A review of substitutions in a phosphoesterase minibinder

The starting design is a 78-residue helical minibinder that sits against a phosphoesterase from Lactobacillales, using its first three helices and the loop that follows them. All structures and binding effects described here are computed, and none has been measured.

Target sequence: MNYLVISDNHGDQAILQTVFDAFSHRVDAIFHCGDSETTRDNPVFDNVIAVEGNNDPRGAFPDDVVQKVGDETVFMTHGDLYGVSMGLTHLSLKAQEVGATLTFFGHTHQLGAEFEAGCLYLNPGSISLPRGQYAPIGGTFAIVTTTPDNIAVTYYDRKLNQLPDLQQKFTR

Starting design: SLEEDFVNNDALLDQFQSLARAARAGDEEAGDELENFVDDILGRGGTPSQKEKVRRLAAQEGLSKEELRRRLRAIFAE

Folding the sequences together gives this model.
Amino acid sequence: MNYLVISDNHGDQAILQTVFDAFSHRVDAIFHCGDSETTRDNPVFDNVIAVEGNNDPRGAFPDDVVQKVGDETVFMTHGDLYGVSMGLTHLSLKAQEVGATLTFFGHTHQLGAEFEAGCLYLNPGSISLPRGQYAPIGGTFAIVTTTPDNIAVTYYDRKLNQLPDLQQKFTR
Amino acid sequence: SLEEDFVNNDALLDQFQSLARAARAGDEEAGDELENFVDDILGRGGTPSQKEKVRRLAAQEGLSKEELRRRLRAIFAE
């Protein structure tokens, strides 16, 4: 299964359309982790599972999503409601509570993935305003590829090029 | 709550003070992390006034953890 994960575009709707047009037929689901600065009735989100970020209008999208896609249970939230800037403790407790096997979040604009206690925790970075160690690359998004025994996270830049040096793989 | 978990956690208070010191020294990434801390602590209902007060408190030197905790709780109660 292939899951497209993108976040924190902060009103850059054109990049979302570009990424979705290029990948929608090549992935099984599309997830947006919030701070889109729009609402669910925007056509760019028609086939996108999305959550509300702290910079979105109130009521724009759900605060949290728990979605079964294939054999995976996806928990997604923007992250601010779980204090992800202070660490992943609250996020991971919620992910375990809902039985998540994949957890997607944003908010910090810092890309990264870790696998802990049977769950992937992925921040795809900001497609528009990256922060942290990998900010010089520019904006990013991710594709998560799952098999029964493996999870691979592949990052892409705004020109839709793979970033192979950043790929992360986990055996489960 | 995130507010009470934050103020009652000495390691998080240490991290908060460390980020504030690094940001004051010109570390832009620490400044961005501090802003995210402030936003997370106060939540989506945090006012611009509360955020400014927390940022000013983070920049203040010489505060004990007890005094920092006390002032943070006062801001949260607004």

Binder residues F6, L12, F37 and I41 gather around the target's M86. On helix 1, L2 rests against target Y82, G83 and H90, and D5 hydrogen-bonds to that histidine. On helix 3, D32 forms a salt bridge with target R131, while D40 hydrogen-bonds to target V84, S85 and H107. From the loop, R44 forms salt bridges with the target's E52, D63 and D80.

Step 1 makes D32F in helix 3, for a predicted gain. The aspartate's salt bridge goes, but the phenylalanine still lies against target R131 and also reaches target T108 and H109. Binder N36 adds a backbone hydrogen bond to target S85. Covering this patch with a broad ring appears to be worth more than the charge pair, and D32F is carried forward.

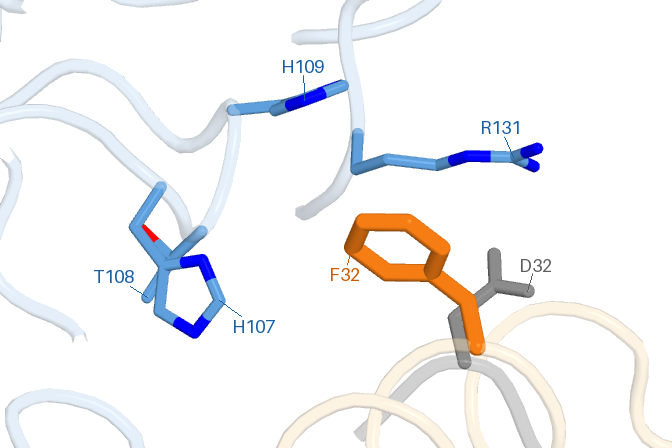
D32F beside target H107, T108, H109 and R131, with the old side chain in gray, the new one in orange and the target's residues in blue. Here and below, any dashes link polar atoms that lie close in one sampled model; a bond that most other predictions lack is treated as absent in the text.

Step 2, F37M in helix 3, leaves predicted binding about the same. The phenylalanine touches target S85 and M86, whereas methionine touches only M86. Binder N36 trades its bond to target S85 for one to the backbone of target H107, and binder D40 meets target D80. A flexible nonpolar side chain seems an adequate stand-in for the ring, but the best design so far keeps F37.

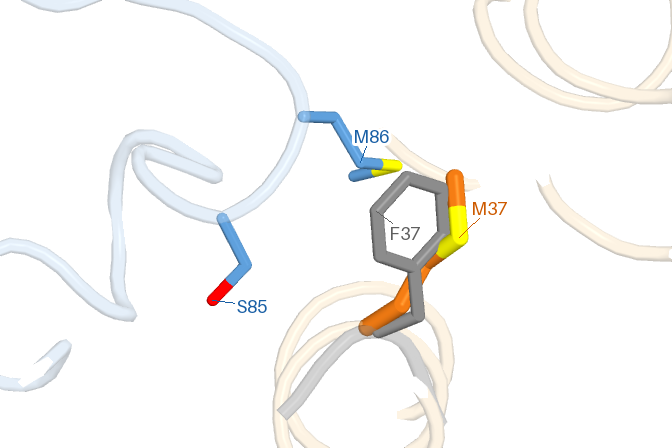
F37M with target S85 and M86.

Step 3 combines L2N with F37M, and the result is a large predicted loss. Where leucine sits firmly on target Y82, G83 and H90, the polar asparagine only grazes that area. Binder M37 again holds only target M86, while binder F32 leaves target T108 and binder N36 loses its bond to target S85. Since F37M alone is neutral, suspicion falls on L2N or on the pairing. Neither substitution is kept.

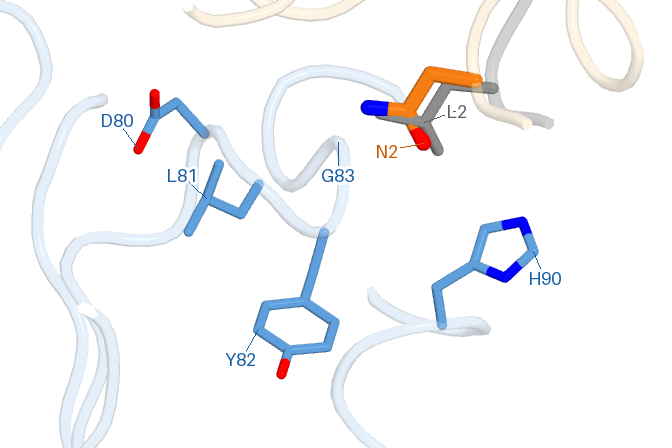
L2N with target D80, L81, Y82, G83 and H90.

In step 4, L12A, E29D, D40S and R44Q together bring a large predicted loss. The variant cannot be placed reliably on the target, so only the earlier contacts are known. In the best design so far, L12 touches target M86, E29 pairs with target R131 and bonds to the backbone of target G132, and D40 and R44 make their networks of polar contacts. Every new side chain is shorter, and positions 40 and 44 lose their charge, but the damage cannot be assigned to any one substitution. The set is dropped.

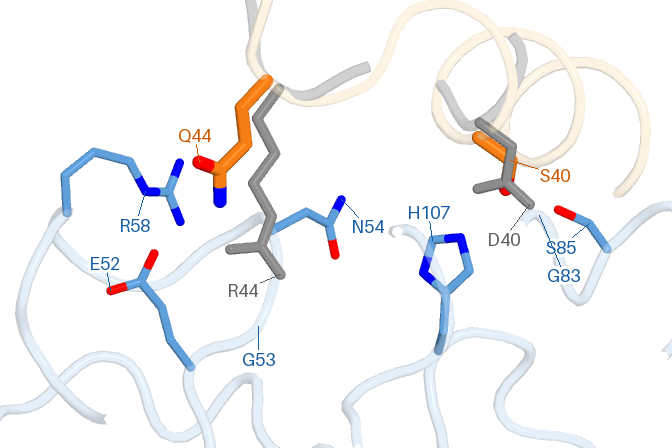
R44Q and D40S, with the variant laid onto the earlier design's pose, near target E52, G53, N54, R58, G83, S85 and H107.

Step 5 tries L2N alone and gives a predicted loss. The leucine's close fit against target Y82, G83 and H90 gives way to glancing contact with target D80, L81 and G83. The two side chains are similar in size, which suggests that the leucine's nonpolar character is what counts. The loss is smaller than in step 3, so F37M may carry a cost once this contact is weakened. The binder retains L2.

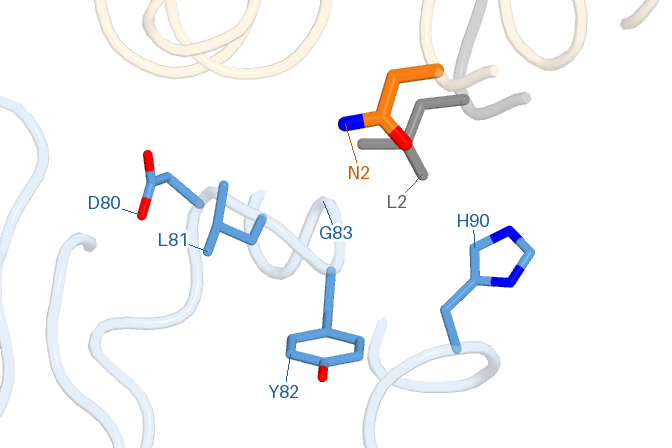
L2N as a single substitution, next to target D80, L81, Y82, G83 and H90.

With G46A in the binder's loop, step 6 produces a large predicted loss. The glycine has no lasting contact with the target, and the variant has no dependable pose, so contacts do not explain the result. Glycine allows backbone shapes that alanine disfavors, and an effect on the nearby binder R44 is conceivable, but that is conjecture. The variant is set aside.

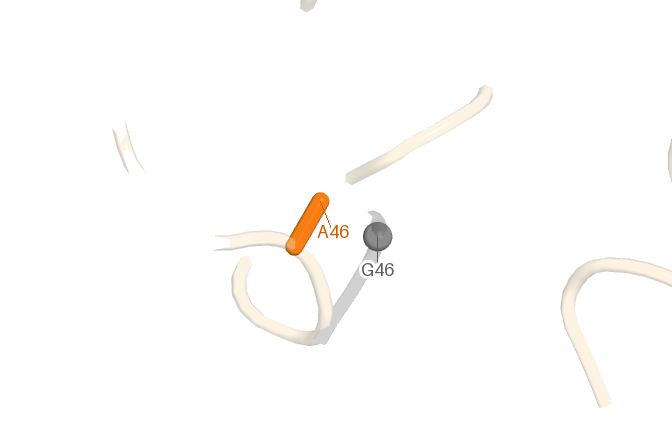
G46A, with no target residue close enough to be drawn.

Step 7 introduces F6M in helix 1, at a predicted loss. The ring rests on target M86, while the methionine finds no stable partner on the target. Binder L2 now reaches target M86 and binder Q15 bonds to the backbone of target S85. However, binder N36 and F37 lose their contacts with that serine, and binder F32 leaves target T108. The cost may lie in this wider rearrangement as much as in the missing ring. F6M is not adopted.

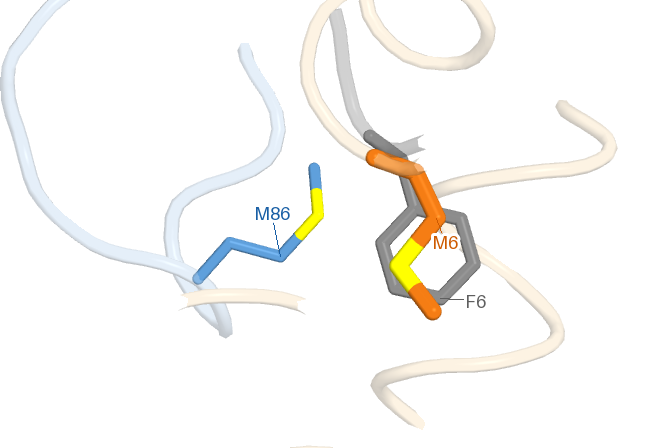
F6M beside target M86.

Step 8 pairs F6S with F32D, and a large predicted loss follows. No trustworthy pose emerges. The substitutions remove the ring on target M86 and the ring on target T108, H109 and R131, leaving small polar groups. F32D undoes the predicted gain of step 1 and probably accounts for some of the damage, while the share of F6S is not isolated. Both are discarded.

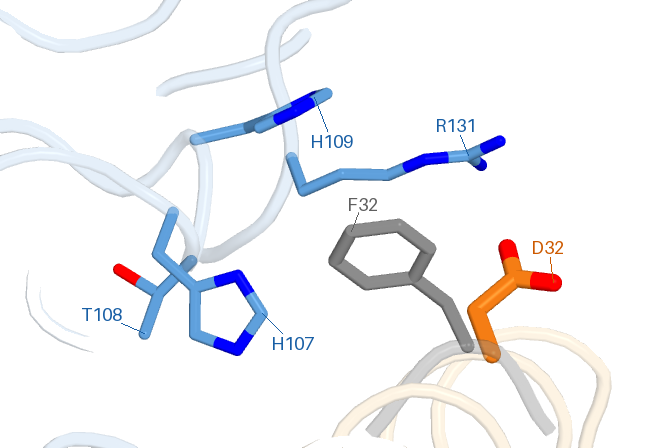
F32D, with the variant laid onto the earlier design's pose, near target H107, T108, H109 and R131.

The charge reversal R44E, in step 9, causes a large predicted loss. The arginine pairs with target E52, D63 and D80, bonds to the backbone of target E52, and lies along target G53, N54, R58 and L81. With glutamate there, the binder has no well-defined placement. The likely reason is that a negative charge now faces an acidic cluster, turning attraction into repulsion. The binder keeps R44.

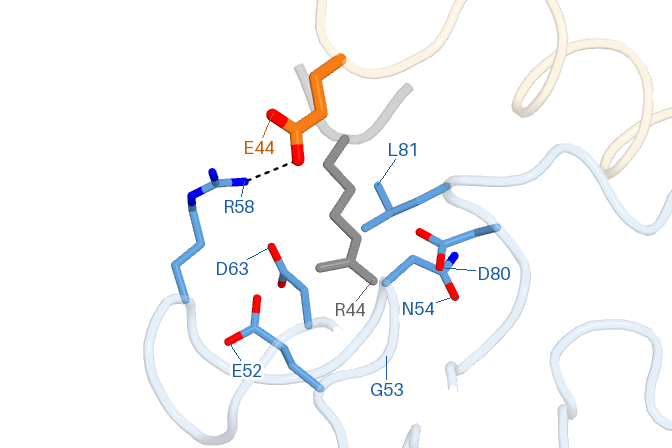
R44E among target E52, G53, N54, R58, D63, D80 and L81.

Step 10 makes F32E and N36Q in helix 3, which amount to a predicted loss. The glutamate only brushes target R131 despite their opposite charges, and the ring's contacts with target T108 and H109 disappear. The glutamine replaces the asparagine's backbone bond to target S85 with one to target H107 and leans on both residues, while binder F37 comes away from the serine. Losing the ring plausibly outweighs what the glutamine adds, though the effects are not separated. Neither goes forward.

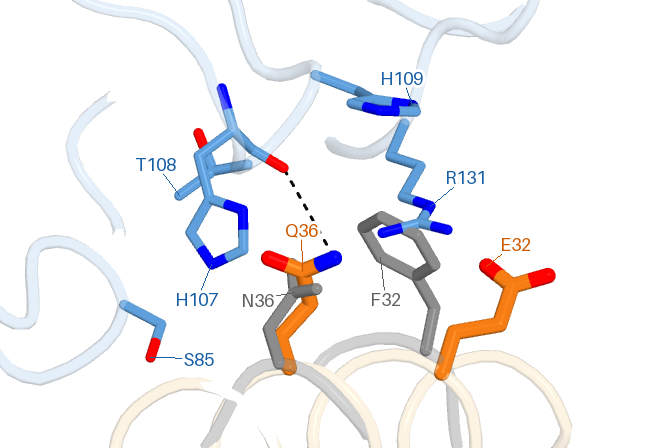
N36Q and F32E with target S85, H107, T108, H109 and R131.

In step 11, F6L, Q15R, F37M and I41V yield a predicted gain. On helix 2, R15 hydrogen-bonds to the backbone of target S85, where the glutamine had no persistent contact. Binder L6 does not keep the ring's hold on target M86, but binder M37 and V41 stay on that methionine and binder L2 joins them. Binder N36 also settles against target H107, and binder D40 against target D80. The new bond and the repacking may both help, but no single substitution can be credited. All four enter the best design so far.

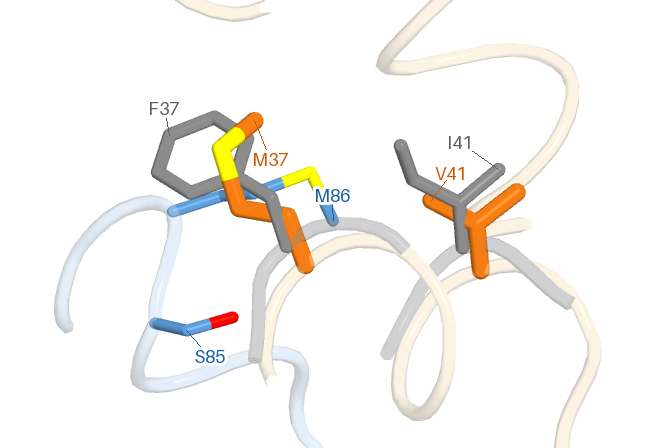
F37M and I41V with target S85 and M86.

Step 12 applies D5E, R15A, V41M and R44S, for a large predicted loss. The variant's position on the target is uncertain. Beforehand, binder D5 bonds to target H90, binder R15 to the backbone of target S85, and binder V41 touches target M86. Serine cannot reproduce the salt bridges from binder R44 to the acidic cluster, which makes R44S a likely contributor in light of step 9, although the others may matter too. None is retained.

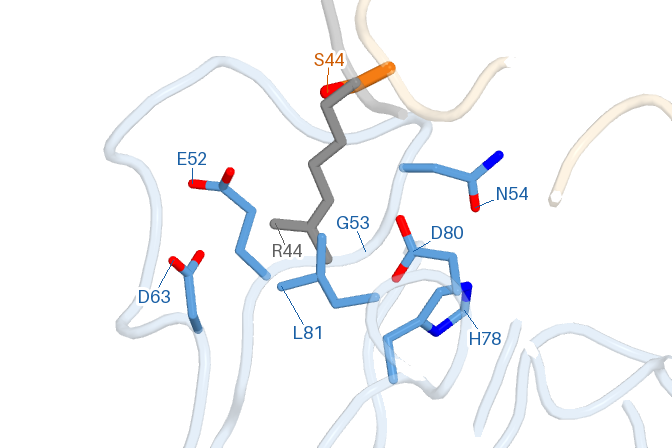
R44S with target E52, G53, N54, D63, H78, D80 and L81.

E3R in helix 1, the substitution of step 13, makes no appreciable difference to predicted binding. Neither side chain engages the target consistently, and the only addition is binder E29 resting against target R131. Charge seems to matter little at this position. The best design so far keeps E3.

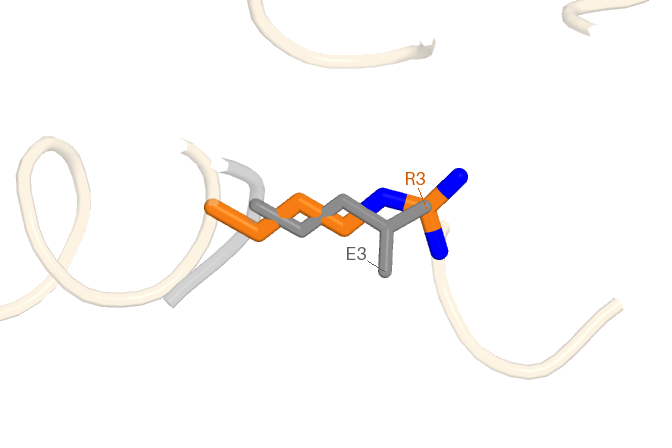
E3R, with no target residue near enough to be drawn.

Step 14 brings in F32Y and D39H, and the outcome is a predicted loss. The tyrosine stays on target R131 and hydrogen-bonds to target H109, but lacks the phenylalanine's packing against target T108 and H109. The histidine gives up the aspartate's hydrogen bond to target N54 with nothing in return, and binder N36 no longer lies against target H107. Either the added hydroxyl or the missing aspartate could be responsible, and both substitutions are left behind.

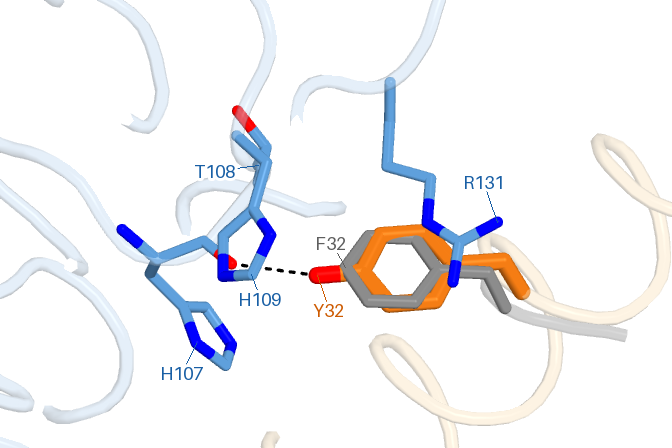
F32Y beside target H107, T108, H109 and R131.

Step 15 joins N36D with G46A, giving a predicted gain. The aspartate loses the asparagine's bond to the backbone of target H107, stays against that residue, and forms a salt bridge with target R131. Binder E29 gives up its own bridge to that arginine, and binder F32 leaves target T108 and H109. Binder position 46 still has no regular target contact. The new charge pair is a plausible source of the gain, but N36D is not tested alone, and the contacts do not explain why G46A is tolerated here after its large loss in the earlier design. Both are carried forward.

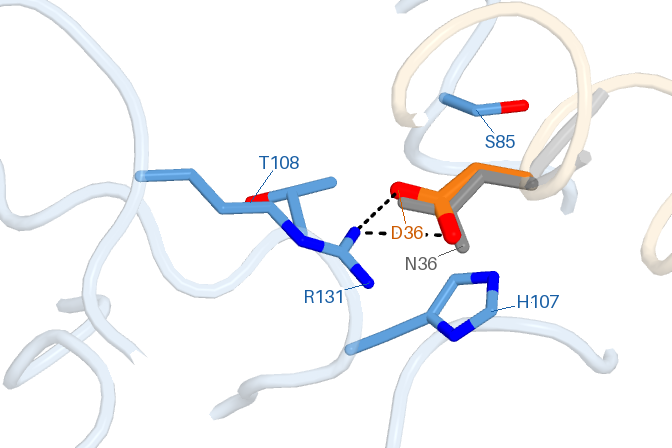
N36D with target S85, H107, T108 and R131.

The design from step 15 is the best overall. It carries F6L, Q15R, D32F, N36D, F37M, I41V and G46A, and shows a large predicted gain over the start, with a confidently modelled interface.

Final design: SLEEDLVNNDALLDRFQSLARAARAGDEEAGFELEDMVDDVLGRGATPSQKEKVRRLAAQEGLSKEELRRRLRAIFAE

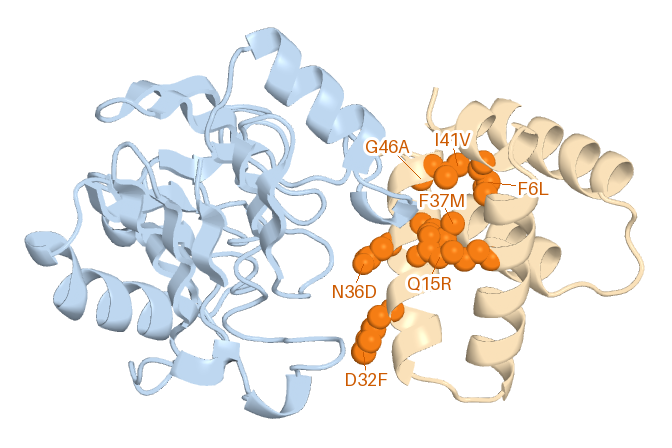
The whole final complex, with the target in pale blue, the binder in pale orange and the side chains that differ from the start as orange spheres.

Against this target, the predictions favor an arginine at binder position 44, facing target E52, D63 and D80. Every variant that replaces it shows a large predicted loss, though only the charge reversal is tested alone. They also favor leucine at binder position 2, against target Y82 and G83, and nonpolar side chains at binder positions 12, 37 and 41 around target M86, with either phenylalanine or methionine serving at 37. Near target R131, the preferred arrangement is phenylalanine at binder position 32 with aspartate at 36, the latter supported only as part of a pair.

The best model also draws hydrogen bonds from binder D40 to target S85 and H107, and from binder D5, R15, E29 and D39 to target H90, S85, G132 and N54 respectively, although their individual worth is untested. The predictions argue against an acid at binder position 44 or 32, and against a polar residue such as asparagine at 2. Binder positions 6 and 46 call for caution: F6M and G46A each bring a predicted loss alone, and L6 and A46 are favored only in the company of other substitutions.